# Reading a nanobody interface, one mutation at a time

The target is an anti-anti-sigma factor from Klenkia, possibly a single domain of the protein: MSAALSSAPLRIVVADPVDGVVRVTVTGEVDTVSAGQLRAALTGVAADPAVRGLVVDLTGVPFVAVAGLHPLLEASAAAEAGRRTMRVLAGPAGGVQGLLERAGVLV

The starting binder is a nanobody (VHH): EVQLVESGGGQVETGGSLRLSCQASGSNFRNYAIAWFRQRPGKEREFVATILGRDGETTYGSSVKGRFTISRDNAKSTVYLQMNSLKPEDTAVYYCYAKRNARSSWGQGTQVTVSS

Folding the sequences together gives this model.
Amino acid sequence: MSAALSSAPLRIVVADPVDGVVRVTVTGEVDTVSAGQLRAALTGVAADPAVRGLVVDLTGVPFVAVAGLHPLLEASAAAEAGRRTMRVLAGPAGGVQGLLERAGVLV
Amino acid sequence: EVQLVESGGGQVETGGSLRLSCQASGSNFRNYAIAWFRQRPGKEREFVATILGRDGETTYGSSVKGRFTISRDNAKSTVYLQMNSLKPEDTAVYYCYAKRNARSSWGQGTQVTVSS
């Protein structure tokens, strides 16, 4: 029986680009264990030279641990360096908006 | 907007310590998230540590956790990075980065060199 840890808490969908903008939709919790999944997805999108912008949709994420900020800050700094746009969307649940605001990654 | 000036870089032996400073000027310092990034020779910039605005929560990259400590002194508009137990792979240009929503600033960087 598969461990629920690997399949249940976090899901990431990377949509095909629309006019060079990729939406990365995340559901479930971003915690110390799952932050690596988010990092891998954002790094993968950033590796595509055709990508001009990124929307990280966290509206389905009820909780983000402080360690979950690493991939978001890394992606934000990389987008700035590459002159790509990046937006992060958050829902009201679990204090996620407040955390992202204090981290300076909300628009 | 905030302007950032790093200082405290230099050369140190393996196992040594350094303390970097990031002096900010401008308004709203305490509301900015401040991060340190580094660029090792031949590598991309990588995340080192951040301290959030307002609450001062901190988080660290895995390669430095337990050895580096980020802190801020809002009265002096300064963020510090205490680097202990330095290794040759910590050799890099260290950059301070301030972020508040759409506003961001980079410092010019300070060189840290850790000799064998």
């Amino acid at each position: 029986m598969s461990a629920a840890l690997s399949s249940a808490p976090l899901r990431i969908v990377v949509a095909d680009p629309v006019d060079g903008v990729v939406r990365v939709t995340v559901t479930g919790e971003v915690d110390t264990v799952s932050a690596g999944q988010l990092r891998a997805a954002l790094t993968g999108v950033a590796a595509d030279p055709a990508v001009r912008g990124l929307v990280v949709d966290l509206t389905g994420v009820p909780f983000v641990a402080v360690a979950g900020l690493h991939p978001l800050l890394e992606a934000s700094a990389a987008a700035e360096a590459g002159r790509r746009t990046m937006r992060v969307l958050a829902g009201p649940a679990g204090g996620v908006q407040g955390l992202l605001e204090r981290a300076g990654v909300l628009v | 907007e905030v302007q950032l000036v790093e200082s405290g870089g230099g050369q140190v032996e393996t196992g040594g310590s350094l303390r970097l400073s990031c002096q900010a000027s401008g308004s709203n310092f305490r509301n900015y998230a401040i991060a340190w990034f580094r660029q090792r020779p031949g590598k991309e910039r990588e995340f080192v540590a951040t301290i959030l605005g307002r609450d001062g929560e901190t988080t660290y990259g895995s390669s430095v956790k337990g050895r580096f400590t980020i802190s801020r002194d809002n009265a002096k508009s300064t963020v510090y990075l205490q680097m202990n137990s330095l290794k040759p792979e910590d050799t890099a240009v260290y950059y301070c980065y301030a972020k508040r929503n759409a506003r961001s600033s980079w410092g010019q960087g300070t060189q840290v060199t850790v000799s064998s």

The site comprises a target helix running through Val66 to Glu80, a helical stretch from Leu99 to Ala103, and the loop from Gly104 to Val107. The nanobody meets it with framework residues and its three binding loops, CDR1, CDR2 and CDR3. Numbering is sequential along each chain and follows no antibody scheme.

All structures and binding outcomes here are computed predictions, with no measured affinities behind them. Each design is one mutation of the parent, meaning the best design so far, and is compared with it.

## 1. Leucine 52 to glycine

The binder's Leu52, in CDR2, nestles against target Leu69, Arg102 and Ala103. With glycine here, the design ranks far worse, and the parent is kept. No reliable binding arrangement emerges. Glycine has no side chain, so it probably empties a hydrophobic space between the two target helices.

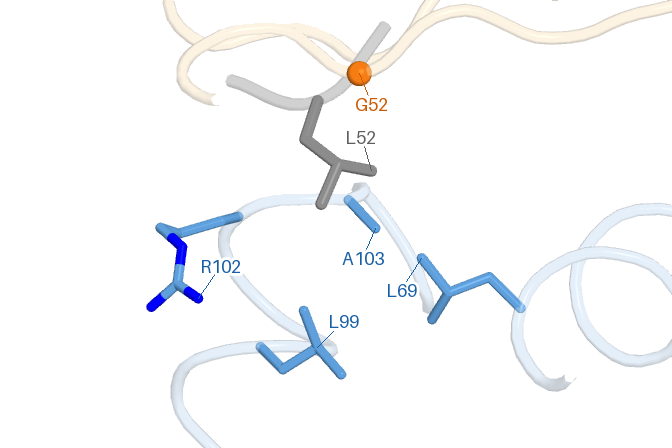
Leucine 52 to glycine beside target Leu69, Leu99, Arg102 and Ala103, with the old side chain gray, the new residue orange and the target blue. The close-ups each come from a single predicted structure, whose polar contacts are dashed; the text goes by what most predictions agree on, which may be fewer bonds.

## 2. Aspartate 55 to leucine

Asp55 of CDR2 lies against target Arg102 and forms a salt bridge with it. Predicted binding is essentially unchanged with leucine, so the parent stays.

The new side chain touches target Leu99, Arg102 and Ala103, and the nanobody settles differently. Its Gly53 backbone hydrogen bond moves from target Arg102 to Ala103, and its Tyr97 and Lys99 reach target Leu73. Meanwhile, binder Ala33 leaves target Ala103, and binder Leu52 leaves target Arg102. Gains and losses seem to cancel.

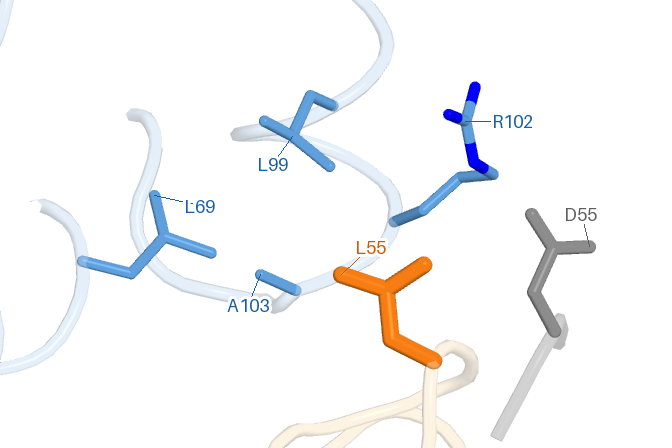
Aspartate 55 to leucine, with target Leu69, Leu99, Arg102 and Ala103.

## 3. Lysine 99 to histidine

In CDR3, Lys99 rests on target Gly104 and hydrogen-bonds to its backbone. The histidine design underperforms in silico and is dropped. Its placement on the target is uncertain, but a rigid, polar ring may fit this loop less well than a flexible chain does.

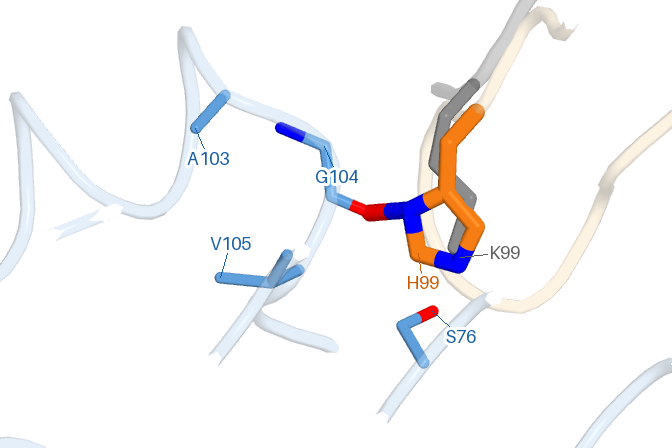
Lysine 99 to histidine, near target Ser76, Ala103, Gly104 and Val105.

## 4. Arginine 100 to glutamate

Arg100, also in CDR3, only grazes target Gly104. Reversing its charge greatly reduces predicted binding, and the mutation is discarded. The complex can no longer be modelled with confidence. So faint a contact does not explain this result; the negative charge might disturb CDR3 or be repelled by acidic target residues.

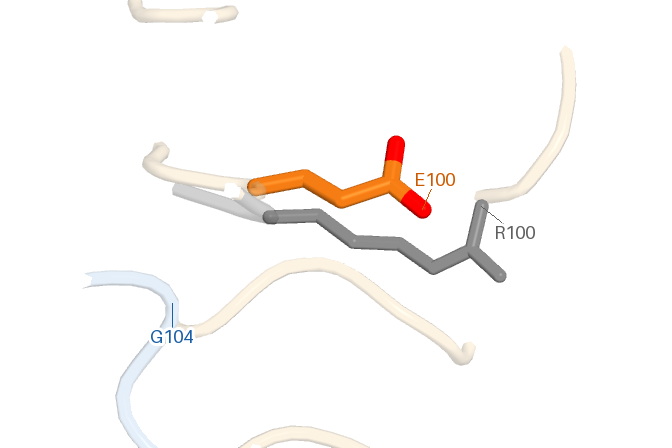
Arginine 100 to glutamate, with target Gly104.

## 5. Asparagine 101 to isoleucine

The binder's Asn101 shares a backbone-to-backbone hydrogen bond with target Gly104. Isoleucine ranks worse and is not retained. The bond disappears, leaving only glancing contact with target Gly104 and Leu106. A side chain can influence a backbone bond: isoleucine branches close to the main chain and may resist the loop shape that asparagine allows.

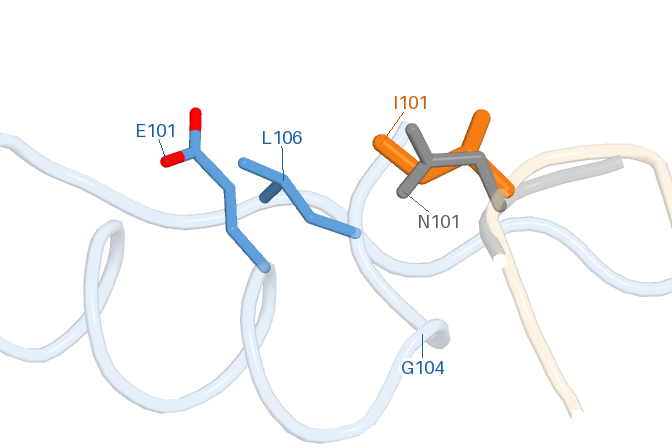
Asparagine 101 to isoleucine, alongside target Glu101, Gly104 and Leu106.

## 6. Serine 104 to asparagine

Ser104 of CDR3 donates a hydrogen bond to target Glu80. With asparagine, predicted binding is reduced, and the parent stands. The amide touches Glu80 without bonding to it, and binder Lys99 also loses its hydrogen bond to target Gly104. The larger side chain may nudge CDR3 out of position.

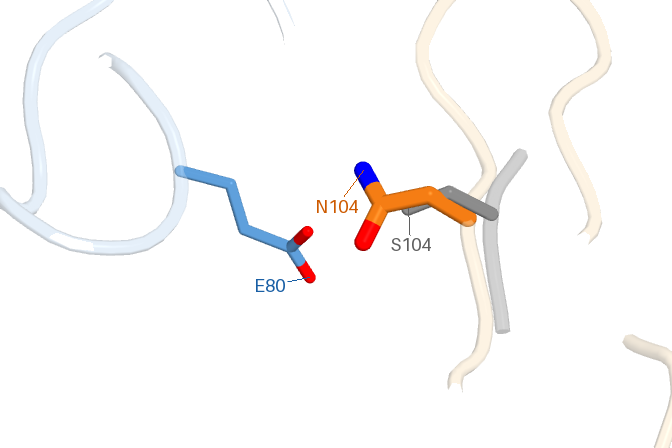
Serine 104 to asparagine, opposite target Glu80.

## 7. Alanine 33 to tryptophan

Ala33 in CDR1 sets its methyl group against target Ala103. The tryptophan design underperforms by a wide margin in silico, so alanine remains. No dependable complex is predicted. Two alanines in contact imply closely spaced backbones, probably with no room for an indole ring.

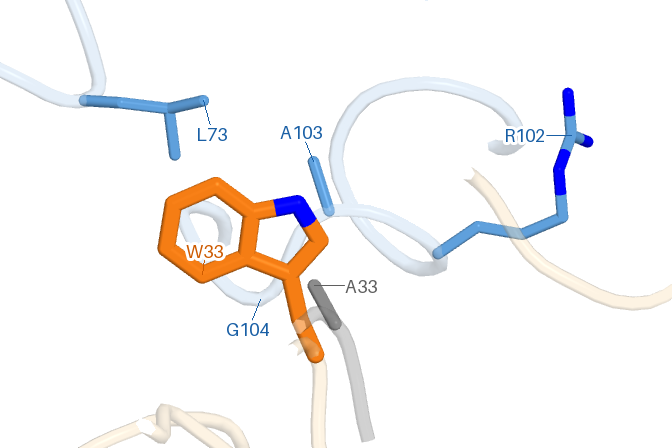
Alanine 33 to tryptophan, among target Leu73, Arg102, Ala103 and Gly104.

## 8. Threonine 59 to phenylalanine

Thr59 of CDR2 contacts target Val66 and His70 and hydrogen-bonds to the histidine. Phenylalanine ranks far worse and is set aside. The nanobody's position becomes uncertain. The ring lacks threonine's hydroxyl and is probably too bulky to sit against this helix.

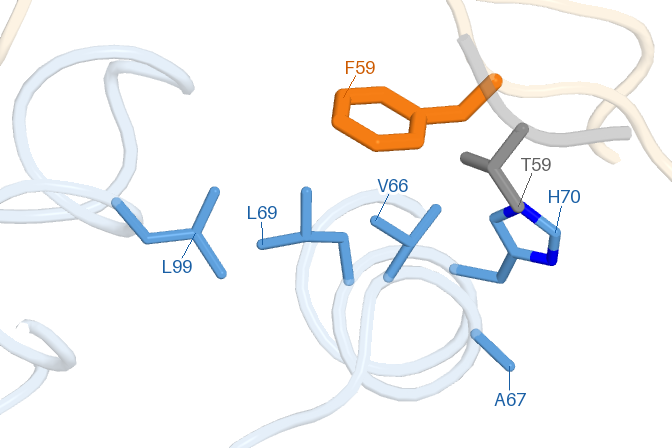
Threonine 59 to phenylalanine, with target Val66, Ala67, Leu69, His70 and Leu99.

## 9. Arginine 54 to glycine

Arg54, in CDR2, forms a salt bridge with target Glu101 and leans on target Arg102. Removing the side chain leaves predicted binding about level, and the parent continues. Gly54 makes no persistent contact, and the salt bridge between binder Asp55 and target Arg102 goes too. These charge pairs apparently add little, perhaps because water competes well for them.

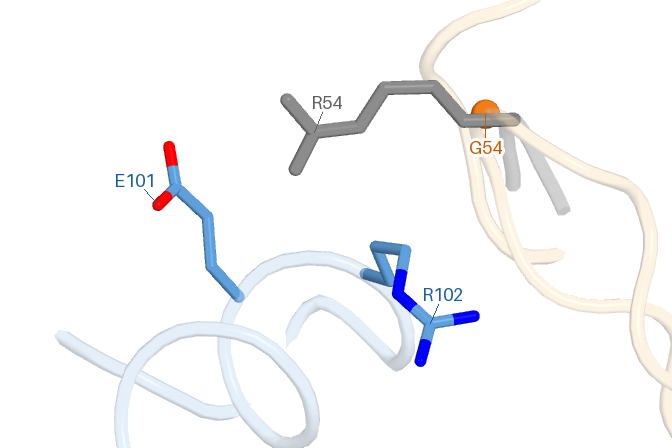
Arginine 54 to glycine, facing target Glu101 and Arg102.

## 10. Aspartate 55 to glutamate

This mutation lengthens the binder's Asp55, the salt-bridge partner of target Arg102, by one carbon. The design ranks about the same and does not replace the parent. Glutamate keeps the charge yet has no lasting hold on the target, further evidence that this salt bridge is dispensable.

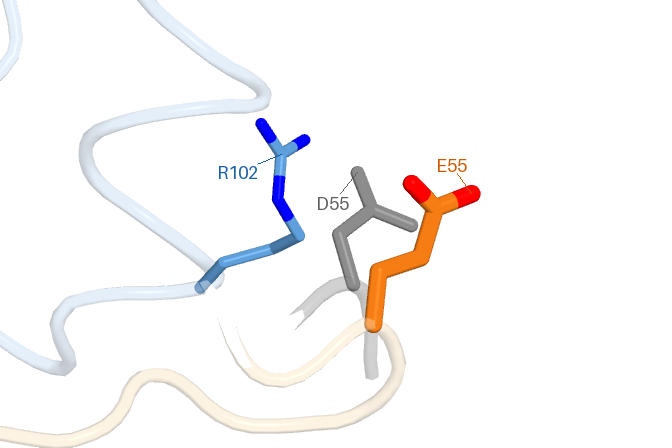
Aspartate 55 to glutamate, next to target Arg102.

## 11. Leucine 52 to alanine

Alanine leaves a single methyl where binder Leu52 meets target Leu69, Arg102 and Ala103. Predicted binding falls sharply, so leucine stays. As with glycine, no convincing complex forms. Alanine does not share glycine's unusual backbone freedom, which points to lost side-chain volume as the likely problem in both.

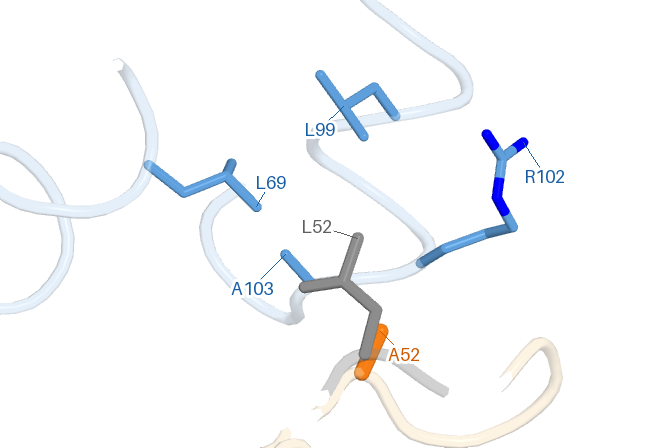
Leucine 52 to alanine, with target Leu69, Leu99, Arg102 and Ala103.

## 12. Arginine 100 to lysine

Lysine preserves the positive charge of binder Arg100, which just brushes target Gly104. The design matches the parent in silico and is not adopted. Its contact with Gly104 is equally faint. Set beside the glutamate result, this suggests that charge matters more here than the exact side chain.

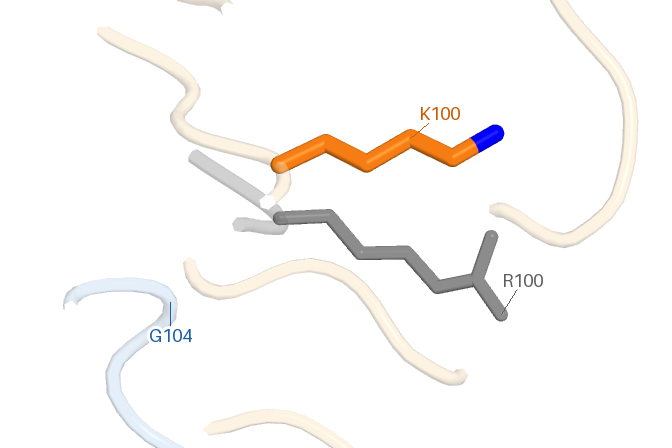
Arginine 100 to lysine, near target Gly104.

## 13. Leucine 52 to arginine

A long, charged side chain now replaces binder Leu52 beside target Leu69, Arg102 and Ala103. It ranks far worse, and the parent is retained. Again the binding arrangement is unresolved. Arginine would probably bury a positive charge in hydrophobic surroundings next to another arginine, so filling this space does not appear to be enough.

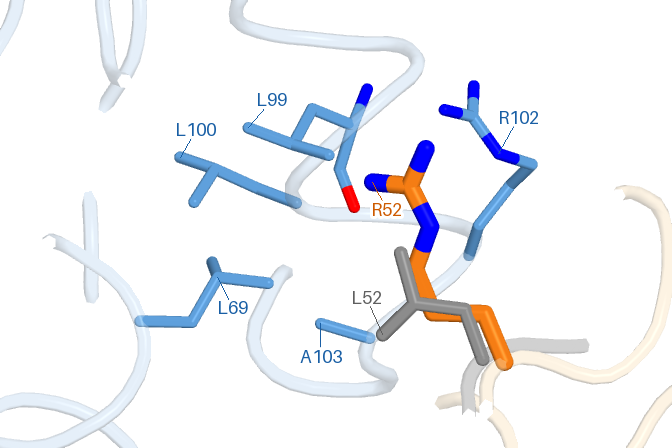
Leucine 52 to arginine, laid onto the parent's pose, with target Leu69, Leu99, Leu100, Arg102 and Ala103.

## 14. Glycine 53 to alanine

Gly53 of CDR2 hydrogen-bonds through its backbone to the backbone of target Arg102. With alanine, predicted binding is greatly improved, and this design becomes the parent. The bond survives, and the residue now also presses against Arg102. The added methyl probably fills a small gap, and it may steady the loop by restricting backbone motion.

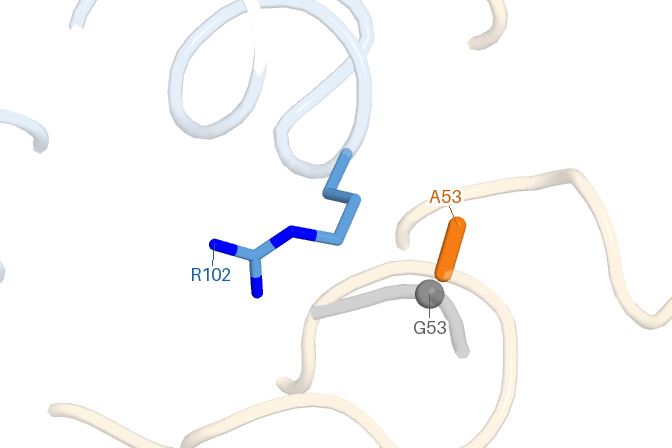
Glycine 53 to alanine, against target Arg102.

## 15. Threonine 59 to isoleucine

In the parent carrying Ala53, binder Thr59 still touches target Val66 and hydrogen-bonds to target His70. Isoleucine, branched like threonine but nonpolar, underperforms in silico and is dropped. It contacts target Val66 and Leu69 but gives up His70. Both replacements tried here remove the hydroxyl and add bulk, suggesting a preference for a compact hydrogen-bonding residue.

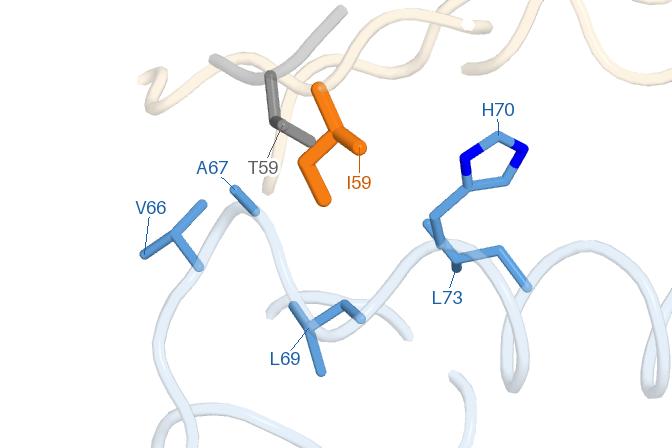
Threonine 59 to isoleucine, with target Val66, Ala67, Leu69, His70 and Leu73.

## 16. Lysine 99 to leucine

Leucine removes the amino group with which binder Lys99 hydrogen-bonds to the backbone of target Gly104. The design ranks far better and becomes the parent, keeping Ala53.

The new leucine lies against target Gly104 and Val105. Binder Ala102 gains a backbone-to-backbone hydrogen bond with target Gly104, while binder Ser104 loses its bond to target Glu80. An aliphatic side chain probably suits this nonpolar patch better than charged lysine or polar histidine, and may let CDR3 settle along the target loop.

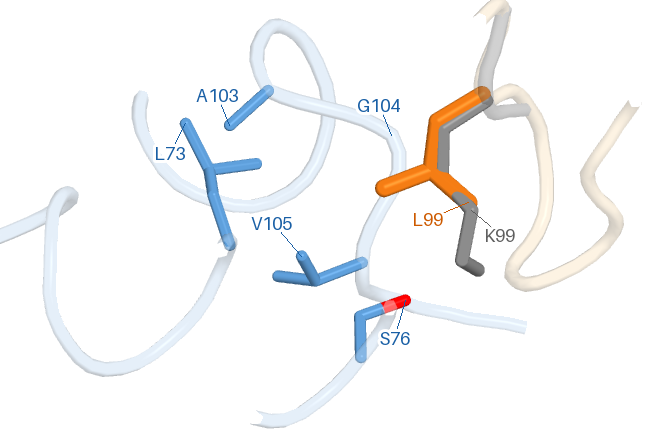
Lysine 99 to leucine, among target Leu73, Ser76, Ala103, Gly104 and Val105.

## 17. Arginine 54 to tyrosine

In the current parent, binder Arg54 pairs with target Glu101. Tyrosine makes no appreciable difference to predicted binding, so arginine is kept. The salt bridge is gone, and the ring only skims target Arg102. As the glycine design suggested, this position seems to contribute little.

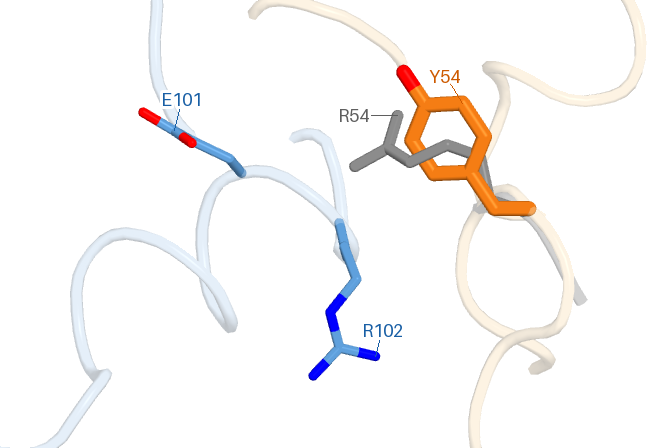
Arginine 54 to tyrosine, with target Glu101 and Arg102.

## What this target wants from a binder

The best design is design 16, which combines glycine 53 to alanine with lysine 99 to leucine. It ranks far better than the start, and its interface is predicted with confidence.

Its sequence is: EVQLVESGGGQVETGGSLRLSCQASGSNFRNYAIAWFRQRPGKEREFVATILARDGETTYGSSVKGRFTISRDNAKSTVYLQMNSLKPEDTAVYYCYALRNARSSWGQGTQVTVSS

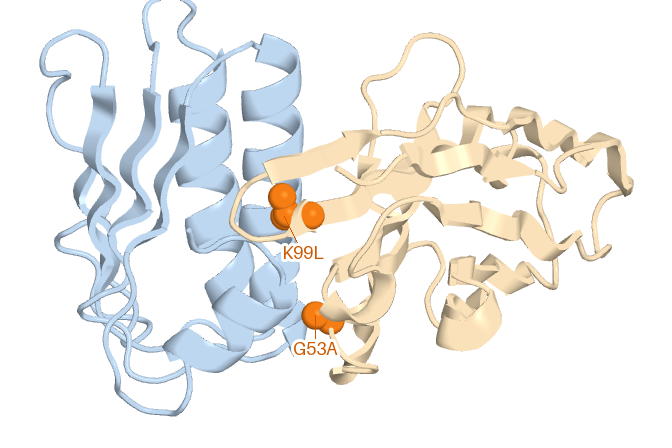
The whole final complex, with the target pale blue, the binder pale orange and the side chains that differ from the start as orange spheres.

The predictions favor closely fitted nonpolar side chains backed by main-chain hydrogen bonds. Around target Leu69, Arg102 and Ala103, that means leucine at binder position 52, alanine at 53 and a small residue at 33. Along target Gly104 and Val105, it means leucine at binder position 99 and a CDR3 shape that permits backbone bonding, with Asn101 and Ser104 preferred over the replacements tried. Target His70 is best served by the hydroxyl of binder Thr59.

Binder Phe37, Phe47, Thr50, Tyr97 and Trp106 cover the target helix from His70 to Glu80, although no mutation tests their importance. Binder positions 54 and 55 tolerate varied side chains despite their salt bridges in the starting model.

The predictions argue against shrinking or charging binder position 52, adding bulk at 33 or 59, placing histidine at 99, and putting a negative charge at 100, where arginine and lysine do equally well.